# Design review: a nanobody against a Sulfitobacter integrase

The surface covered by this nanobody (VHH) was a mostly helical patch on an integrase from an unclassified Sulfitobacter, formed by a central helix, the C-terminal helix and the loop residues just beyond each. The target sequence may represent only one domain of the protein.

Target sequence: MTISYRSIGPDGRHPMTGVLLNPYAIRRKFFTFDDAVTIWIMRLQCEDYVVIQHFMGACSYRIAEVLSGEVHPDAKNEAIRRLTC

Starting nanobody: QVQLVESGGGLVQAGDSLTLSCAASGRTSSVAAFGWFRQHPGKEREFVASIVSINGSTYYADSVKGRFTISRDDVKNMVYLQMNSLKPEDTAVYYCAAMLALSRVGRAENYNYWGQGTQVTVSS

This is the structural model for those sequences.
Amino acid sequence: MTISYRSIGPDGRHPMTGVLLNPYAIRRKFFTFDDAVTIWIMRLQCEDYVVIQHFMGACSYRIAEVLSGEVHPDAKNEAIRRLTC
Amino acid sequence: QVQLVESGGGLVQAGDSLTLSCAASGRTSSVAAFGWFRQHPGKEREFVASIVSINGSTYYADSVKGRFTISRDDVKNMVYLQMNSLKPEDTAVYYCAAMLALSRVGRAENYNYWGQGTQVTVSS
């Protein structure tokens, strides 16, 4: 499967956070703060949920925990700060 | 899919206050940020202020900080620009704009929908 992400950098990392977006190399059981910020950046830039799951190497439940604020509740505002500056 | 209509422009004297309004309609829930831009005669549109929908953060051009305030009424789908201590340099056509994918708020190219503009003229 070929997935294209609009902001992926030349090293396969998100250009704002450095988080690796190679789903074939990484399976994430838990998210770091930078992972959560990266999820929020992609969400706020209207990336498809399926693409976010694929790049992060995680199930929909793990993504939902971030977007609900249950995990890394400060990630939303950090993502907004990085996108808007 | 988002329509924006500005109102409230006019002729005022230096030192006066004026409130601009922007009525948003259509798919307004998809808007990540609203912005105000202005265009001086013969110049490109320049950033004035913006407000981010999801958390209410506001941003201002240095030239208007402390004098202008952006606000939003989610119930009425209105965006306001309160302009205080107006100067002749504030004379411009003011445009309301809407951004769908959140990005740098000061860049006009990041905004997808624009109103027709409202003229503000500040005389000395």

All structures and binding outcomes here came from computation, and none was measured. Numbering is sequential along each chain and follows no antibody scheme.

At the start, the binder's CDR2 lay against target Trp40, Leu44, Lys76, Asn77, Ile80 and Thr84. Its CDR3 reached target Leu44, Gln45, Ile80 and Leu83 through Cys85. Each candidate was built on the running best and compared with it.

## Candidate 1: L102H

Binder Leu102, in CDR3, packed against target Leu44, Ile80, Leu83 and Thr84, and shared a backbone-to-backbone hydrogen bond with Leu44. The L102H substitution was predicted to destabilize the complex, so the starting design remained the running best.

No reliable pose emerged for the histidine variant. A flat, polar ring was probably a poor replacement for leucine among these largely aliphatic side chains.

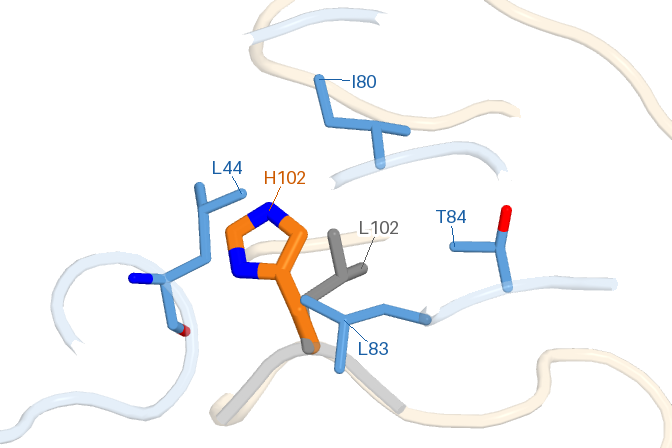
L102H beside target Leu44, Ile80, Leu83 and Thr84, with the old side chain in gray, the new one in orange and target residues in blue. Throughout, dashed lines are the polar contacts of just the one model drawn; the text follows the consensus of the predictions, so the two can differ.

## Candidate 2: I54Q

Binder Ile54, in CDR2, rested on target Trp40, Leu44, Lys76 and Ile80. With I54Q, the binder was predicted to hold the target more firmly, and this became the running best.

Gln54 gave up Ile80 but kept the other packing partners and added a backbone hydrogen bond with target Lys76. Its longer side chain, with a nonpolar stem and a polar tip, may have suited a site bordered by both hydrophobic and charged groups.

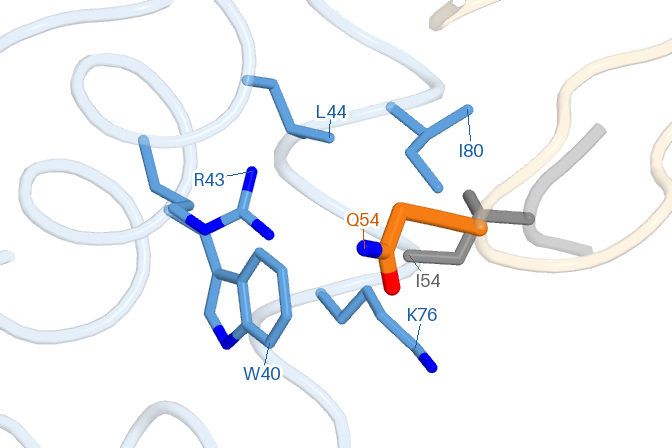
I54Q with target Trp40, Arg43, Leu44, Lys76 and Ile80.

## Candidate 3: A101D and S103D

In CDR3, binder Ala101 packed on target Ile3 and Gln45, while Ser103 only grazed target Leu83 and Thr84. Relative to the running best, A101D with S103D sharply lowered the predicted affinity, and the pair was discarded.

The binder could not be placed with confidence. Negative charges on either side of its Leu102 may have been costly to shield from water, although neither substitution was tested alone.

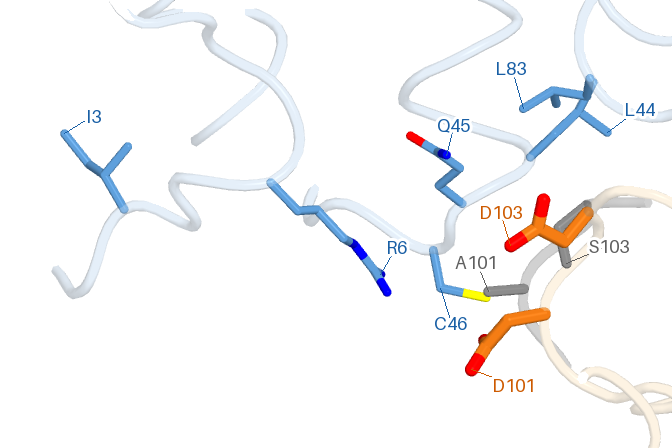
A101D and S103D with target Ile3, Arg6, Leu44, Gln45, Cys46 and Leu83.

## Candidate 4: L102V and S103N

Binder Leu102 retained its original contacts and by now also made a backbone hydrogen bond with target Gln45. Its neighbor Ser103 brushed target Leu83 and Thr84. Together, L102V and S103N greatly destabilized the modelled complex and were not kept.

Again there was no dependable pose. Valine may have been too short to fill the space leucine occupied, but this candidate could not separate that effect from the asparagine's.

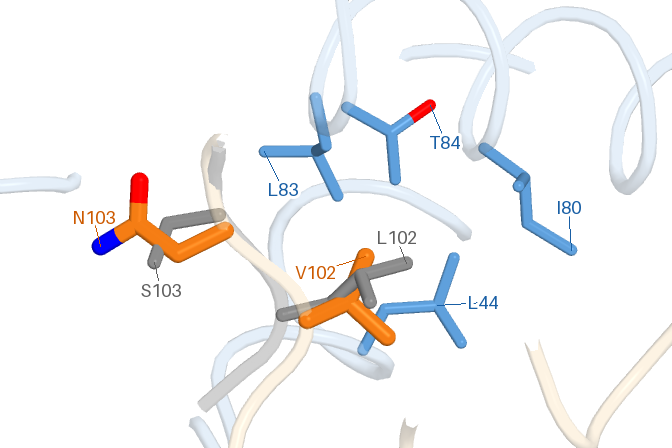
L102V and S103N with target Leu44, Ile80, Leu83 and Thr84.

## Candidate 5: S103G and V105Q

Binder Ser103 lightly touched target Leu83 and Thr84, and Val105, further along CDR3, packed on Thr84. With S103G and V105Q, the binder was expected to grip the target more firmly, and both joined I54Q in the running best.

Gly103 and Gln105 made the same contacts as their predecessors, so the contacts did not explain the gain. Glycine might have eased the loop's turn, or glutamine might have suited a partly exposed position; neither could be credited alone.

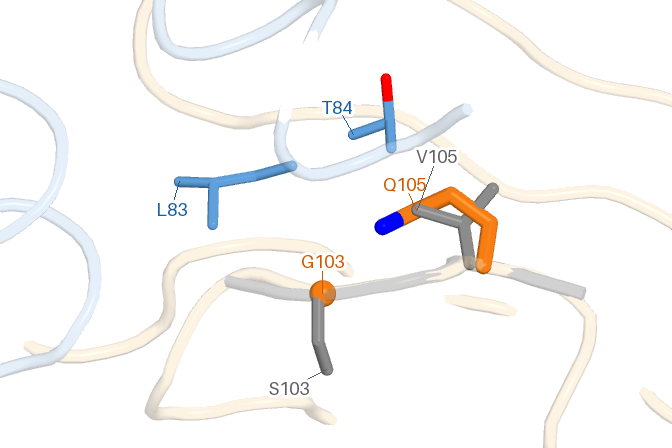
S103G and V105Q with target Leu83 and Thr84.

## Candidate 6: A32N

Binder Ala32, in CDR1, had no consistent contact with the target. Relative to the running best, A32N raised the predicted affinity and was carried forward.

Asn32 packed on target Leu44 and hydrogen-bonded to its backbone. The amide apparently bridged a gap that alanine's methyl group could not, bringing CDR1 onto a residue already held by CDR2 and CDR3.

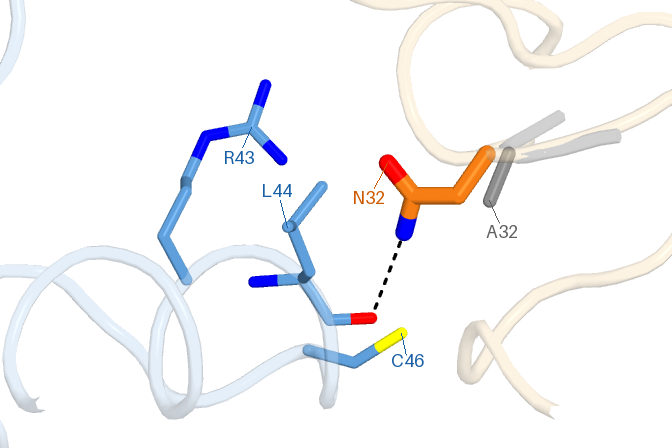
A32N with target Arg43, Leu44 and Cys46.

## Candidate 7: N55D and A101S

Binder Asn55, in CDR2, hydrogen-bonded to target Asn77 and packed on Ile80, while binder Ala101 lay against target Gln45. The combination of N55D and A101S was computed to destabilize the complex substantially and was set aside.

Asp55 and Ser101 preserved the packing, but the bond to Asn77 disappeared, as did the backbone bond between binder Leu102 and target Gln45. Aspartate lacks asparagine's side-chain hydrogen-bond donor, and serine's hydroxyl may have nudged CDR3. Either could have contributed.

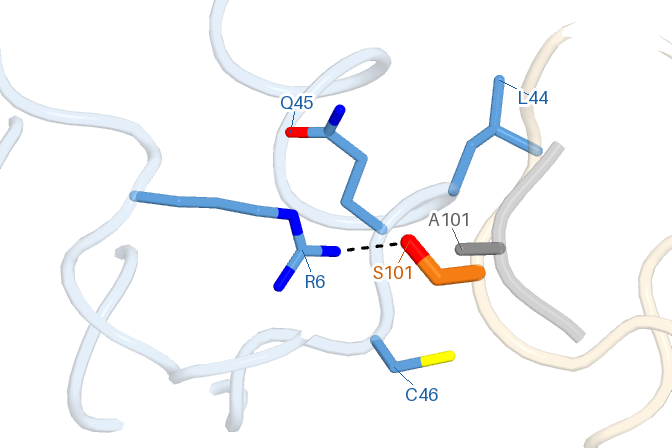
A101S with target Arg6, Leu44, Gln45 and Cys46.

## Candidate 8: N32K and Q105V

Binder Asn32 packed on target Leu44 and bonded to its backbone, and binder Gln105 rested on target Thr84. With N32K and Q105V, the modelled binder held the target far less firmly, so the running best stood.

Lys32 still touched Leu44 but made no hydrogen bond to it, and Val105 still packed on Thr84. Binder Gln54 also lost target Trp40. Lysine was plausibly too long to reproduce the amide's bond, though the return to valine may have shared the blame.

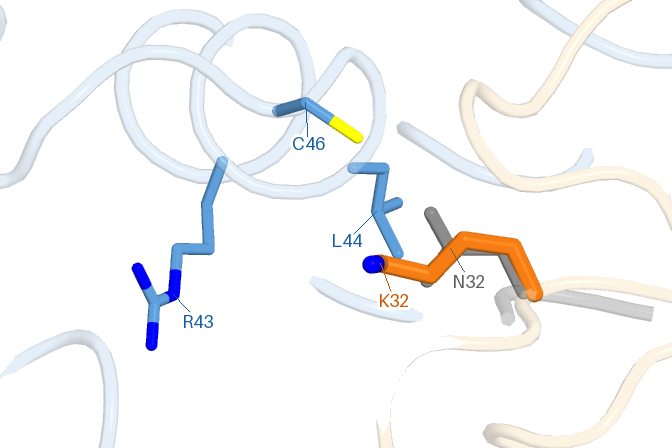
N32K with target Arg43, Leu44 and Cys46.

## Candidate 9: N32S and L102H

Binder Asn32 and Leu102 both packed on target Leu44 and bonded to its backbone, with Leu102 also reaching Gln45, Ile80, Leu83 and Thr84. Relative to the running best, N32S with L102H steeply lowered the expected affinity, and neither was adopted.

The prediction did not settle on a pose. L102H alone had already had that effect in the starting design, so this result said little about serine at position 32.

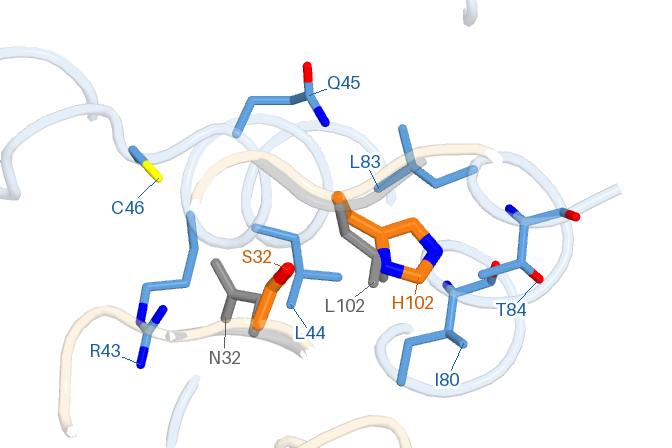
N32S and L102H laid onto the earlier design's pose, with target Arg43, Leu44, Gln45, Cys46, Ile80, Leu83 and Thr84.

## Candidate 10: N55T

Binder Asn55 combined a hydrogen bond to target Asn77 with packing on Ile80. N55T was predicted to destabilize the complex severely and was dropped.

Thr55 merely skimmed both residues. Packing was also lost between binder Asn32 and target Leu44, binder Val52 and target Ile80, and binder Gln54 and target Trp40. Threonine, like aspartate before it, missed the bond to Asn77, suggesting that asparagine's amide helped seat the whole CDR2 loop.

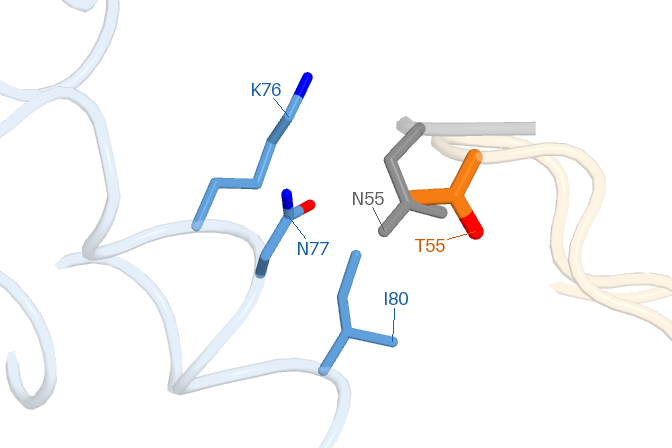
N55T with target Lys76, Asn77 and Ile80.

## Candidate 11: Q54I and G106Y

Binder Gln54 packed on target Trp40, Leu44 and Lys76 and made a backbone hydrogen bond with Lys76. Gly106, in CDR3, had no lasting target contact. With Q54I and G106Y, the binder's predicted hold was weaker, and the running best was retained.

Ile54 touched Trp40, Lys76 and Ile80 without the hydrogen bond, and both it and binder Asn32 lacked packing on Leu44. Tyr106 found no steady partner. The result agreed with the earlier preference for glutamine, although an indirect effect of tyrosine remained possible.

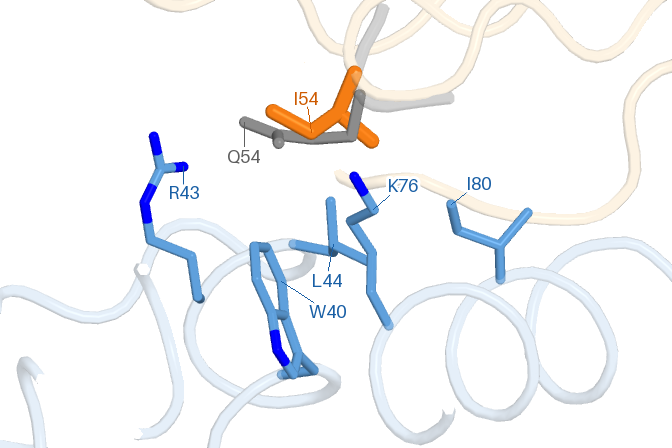
Q54I with target Trp40, Arg43, Leu44, Lys76 and Ile80.

## Candidate 12: L102F

Binder Leu102 sat among target Leu44, Ile80, Leu83 and Thr84, with backbone bonds to Leu44 and Gln45. Relative to the running best, L102F greatly lowered the computed affinity and was rejected.

No trustworthy pose was found. Because phenylalanine is nonpolar, polarity alone could not account for the losses at this position; the site probably demanded a particular size and shape.

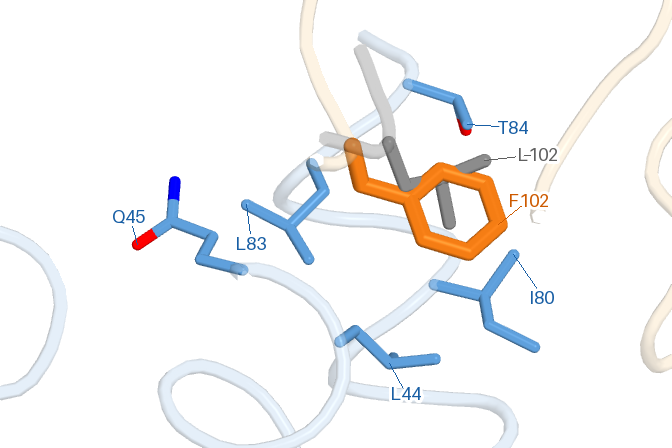
L102F with target Leu44, Gln45, Ile80, Leu83 and Thr84.

## Candidate 13: Q54N and L100V

Binder Gln54 engaged target Trp40, Leu44 and Lys76, while Leu100, in CDR3, only grazed target Leu44 and Cys46. Q54N with L100V strongly destabilized the predicted complex, and the pair went no further.

Asn54 made only glancing contact with Leu44, Lys76 and Ile80, losing Trp40 and the hydrogen bond. Val100 kept leucine's light contacts, while binder Asn32 stopped packing on Leu44. An amide one methylene shorter may have lacked the necessary reach, but valine's share was unresolved.

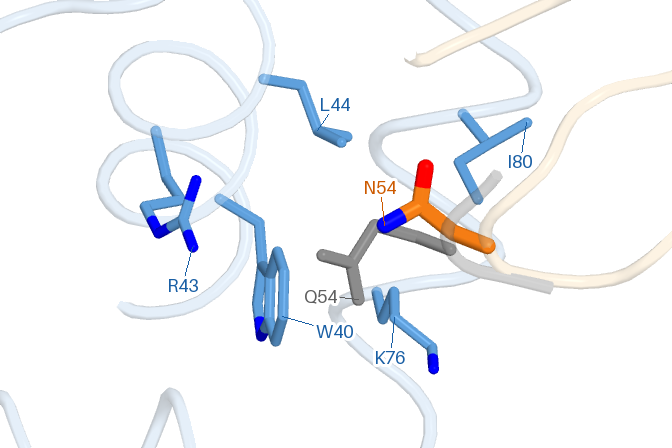
Q54N with target Trp40, Arg43, Leu44, Lys76 and Ile80.

## Candidate 14: L102V

Binder Leu102 bridged target Leu44 on one helix and Ile80, Leu83 and Thr84 on the other. With L102V alone, the binder was predicted to hold the target much less firmly, and leucine stayed.

The pose was uncertain, as it had been when S103N accompanied this substitution. Valine is aliphatic but shorter and branched closer to the backbone, so it probably could not span the two helices.

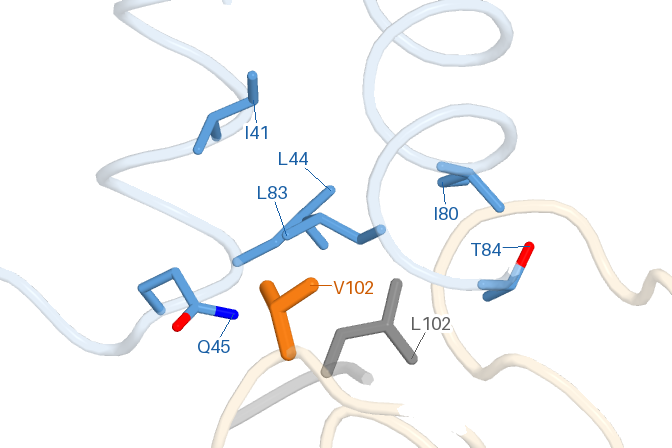
L102V laid onto the earlier design's pose, with target Ile41, Leu44, Gln45, Ile80, Leu83 and Thr84.

## Candidate 15: A101G

Binder Ala101 packed against target Gln45. Relative to the running best, A101G lowered the predicted affinity by a wide margin and was not retained.

Removing just a methyl group left no convincing pose. Glycine may have both sacrificed packing and loosened the backbone beside binder Leu102. Together with the aspartate and serine candidates, this suggested a preference for a small nonpolar side chain.

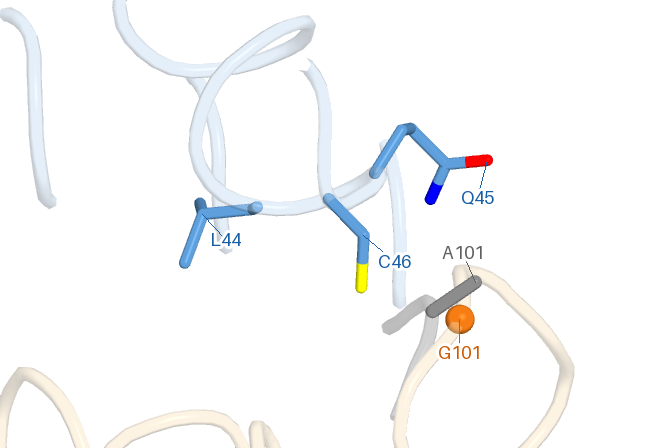
A101G laid onto the earlier design's pose, with target Leu44, Gln45 and Cys46.

## Candidate 16: G103P

Binder Gly103 brushed target Leu83 and Thr84. G103P was computed to destabilize the complex heavily, so glycine remained.

Pro103 touched those residues and target Gln45 only faintly, and binder Asn32 lost its packing on target Leu44. Proline restricts the backbone and removes its amide hydrogen, which may have distorted the loop next to binder Leu102.

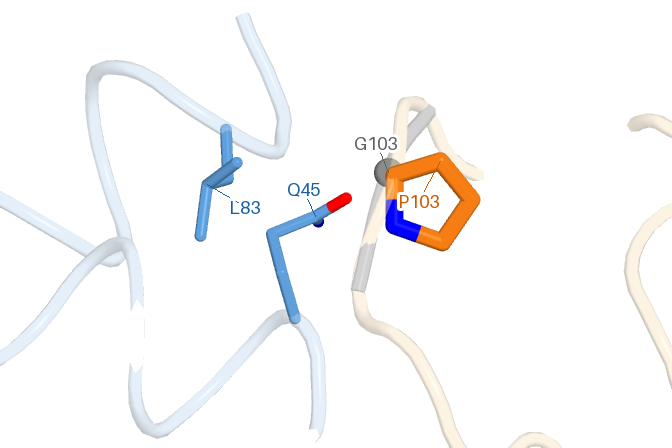
G103P with target Gln45 and Leu83.

## Candidate 17: Y59R

Binder Tyr59, in CDR2, packed on target Thr84 and hydrogen-bonded to it. With Y59R, the binder was predicted to hold the target about as firmly, and the running best was unchanged.

Arg59 preserved both interactions and added a hydrogen bond to the backbone of Thr84. The extra bond brought no clear benefit, perhaps because it was offset by the cost of ordering a flexible, charged side chain.

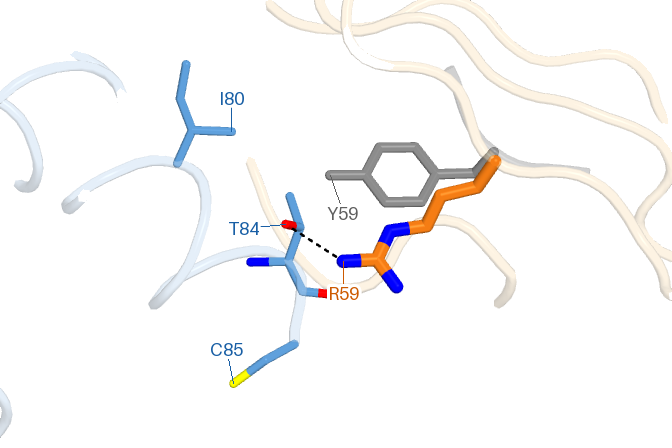
Y59R with target Ile80, Thr84 and Cys85.

## The final design

The best design overall was candidate 6, carrying A32N, I54Q, S103G and V105Q. Its predicted binding was far better than the starting design's, though confidence in the modelled interface was only moderate.

Final nanobody: QVQLVESGGGLVQAGDSLTLSCAASGRTSSVNAFGWFRQHPGKEREFVASIVSQNGSTYYADSVKGRFTISRDDVKNMVYLQMNSLKPEDTAVYYCAAMLALGRQGRAENYNYWGQGTQVTVSS

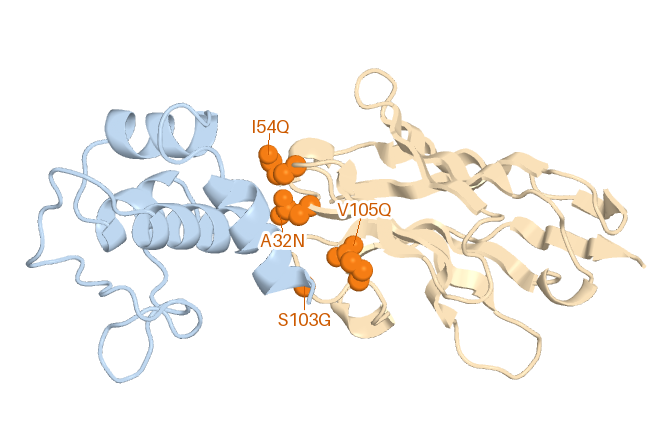
The final complex, with the target in pale blue, the binder in pale orange and side chains that differ from the start as orange spheres.

## What this target wants from a binder

The predictions favored leucine at binder position 102, set among target Leu44, Ile80, Leu83 and Thr84 and secured by backbone bonds to Leu44 and Gln45. Beside it, they favored alanine at 101 against target Gln45. Glycine at 103 and glutamine at 105 helped as a pair.

Around that center, the models preferred neutral amides of the appropriate length: binder Asn32 for the backbone of target Leu44, Gln54 for target Trp40, Leu44 and Lys76, and Asn55 for target Asn77 and Ile80. Binder Val52 added packing on Ile80, and position 59 accepted either tyrosine or arginine against target Thr84.

The predictions argued most directly against histidine, phenylalanine or valine at binder position 102, glycine at 101, proline at 103 and threonine at 55. With less certainty, because they came in pairs, they also disfavored aspartate at 55, 101 or 103, serine at 101, lysine at 32 and asparagine at 54.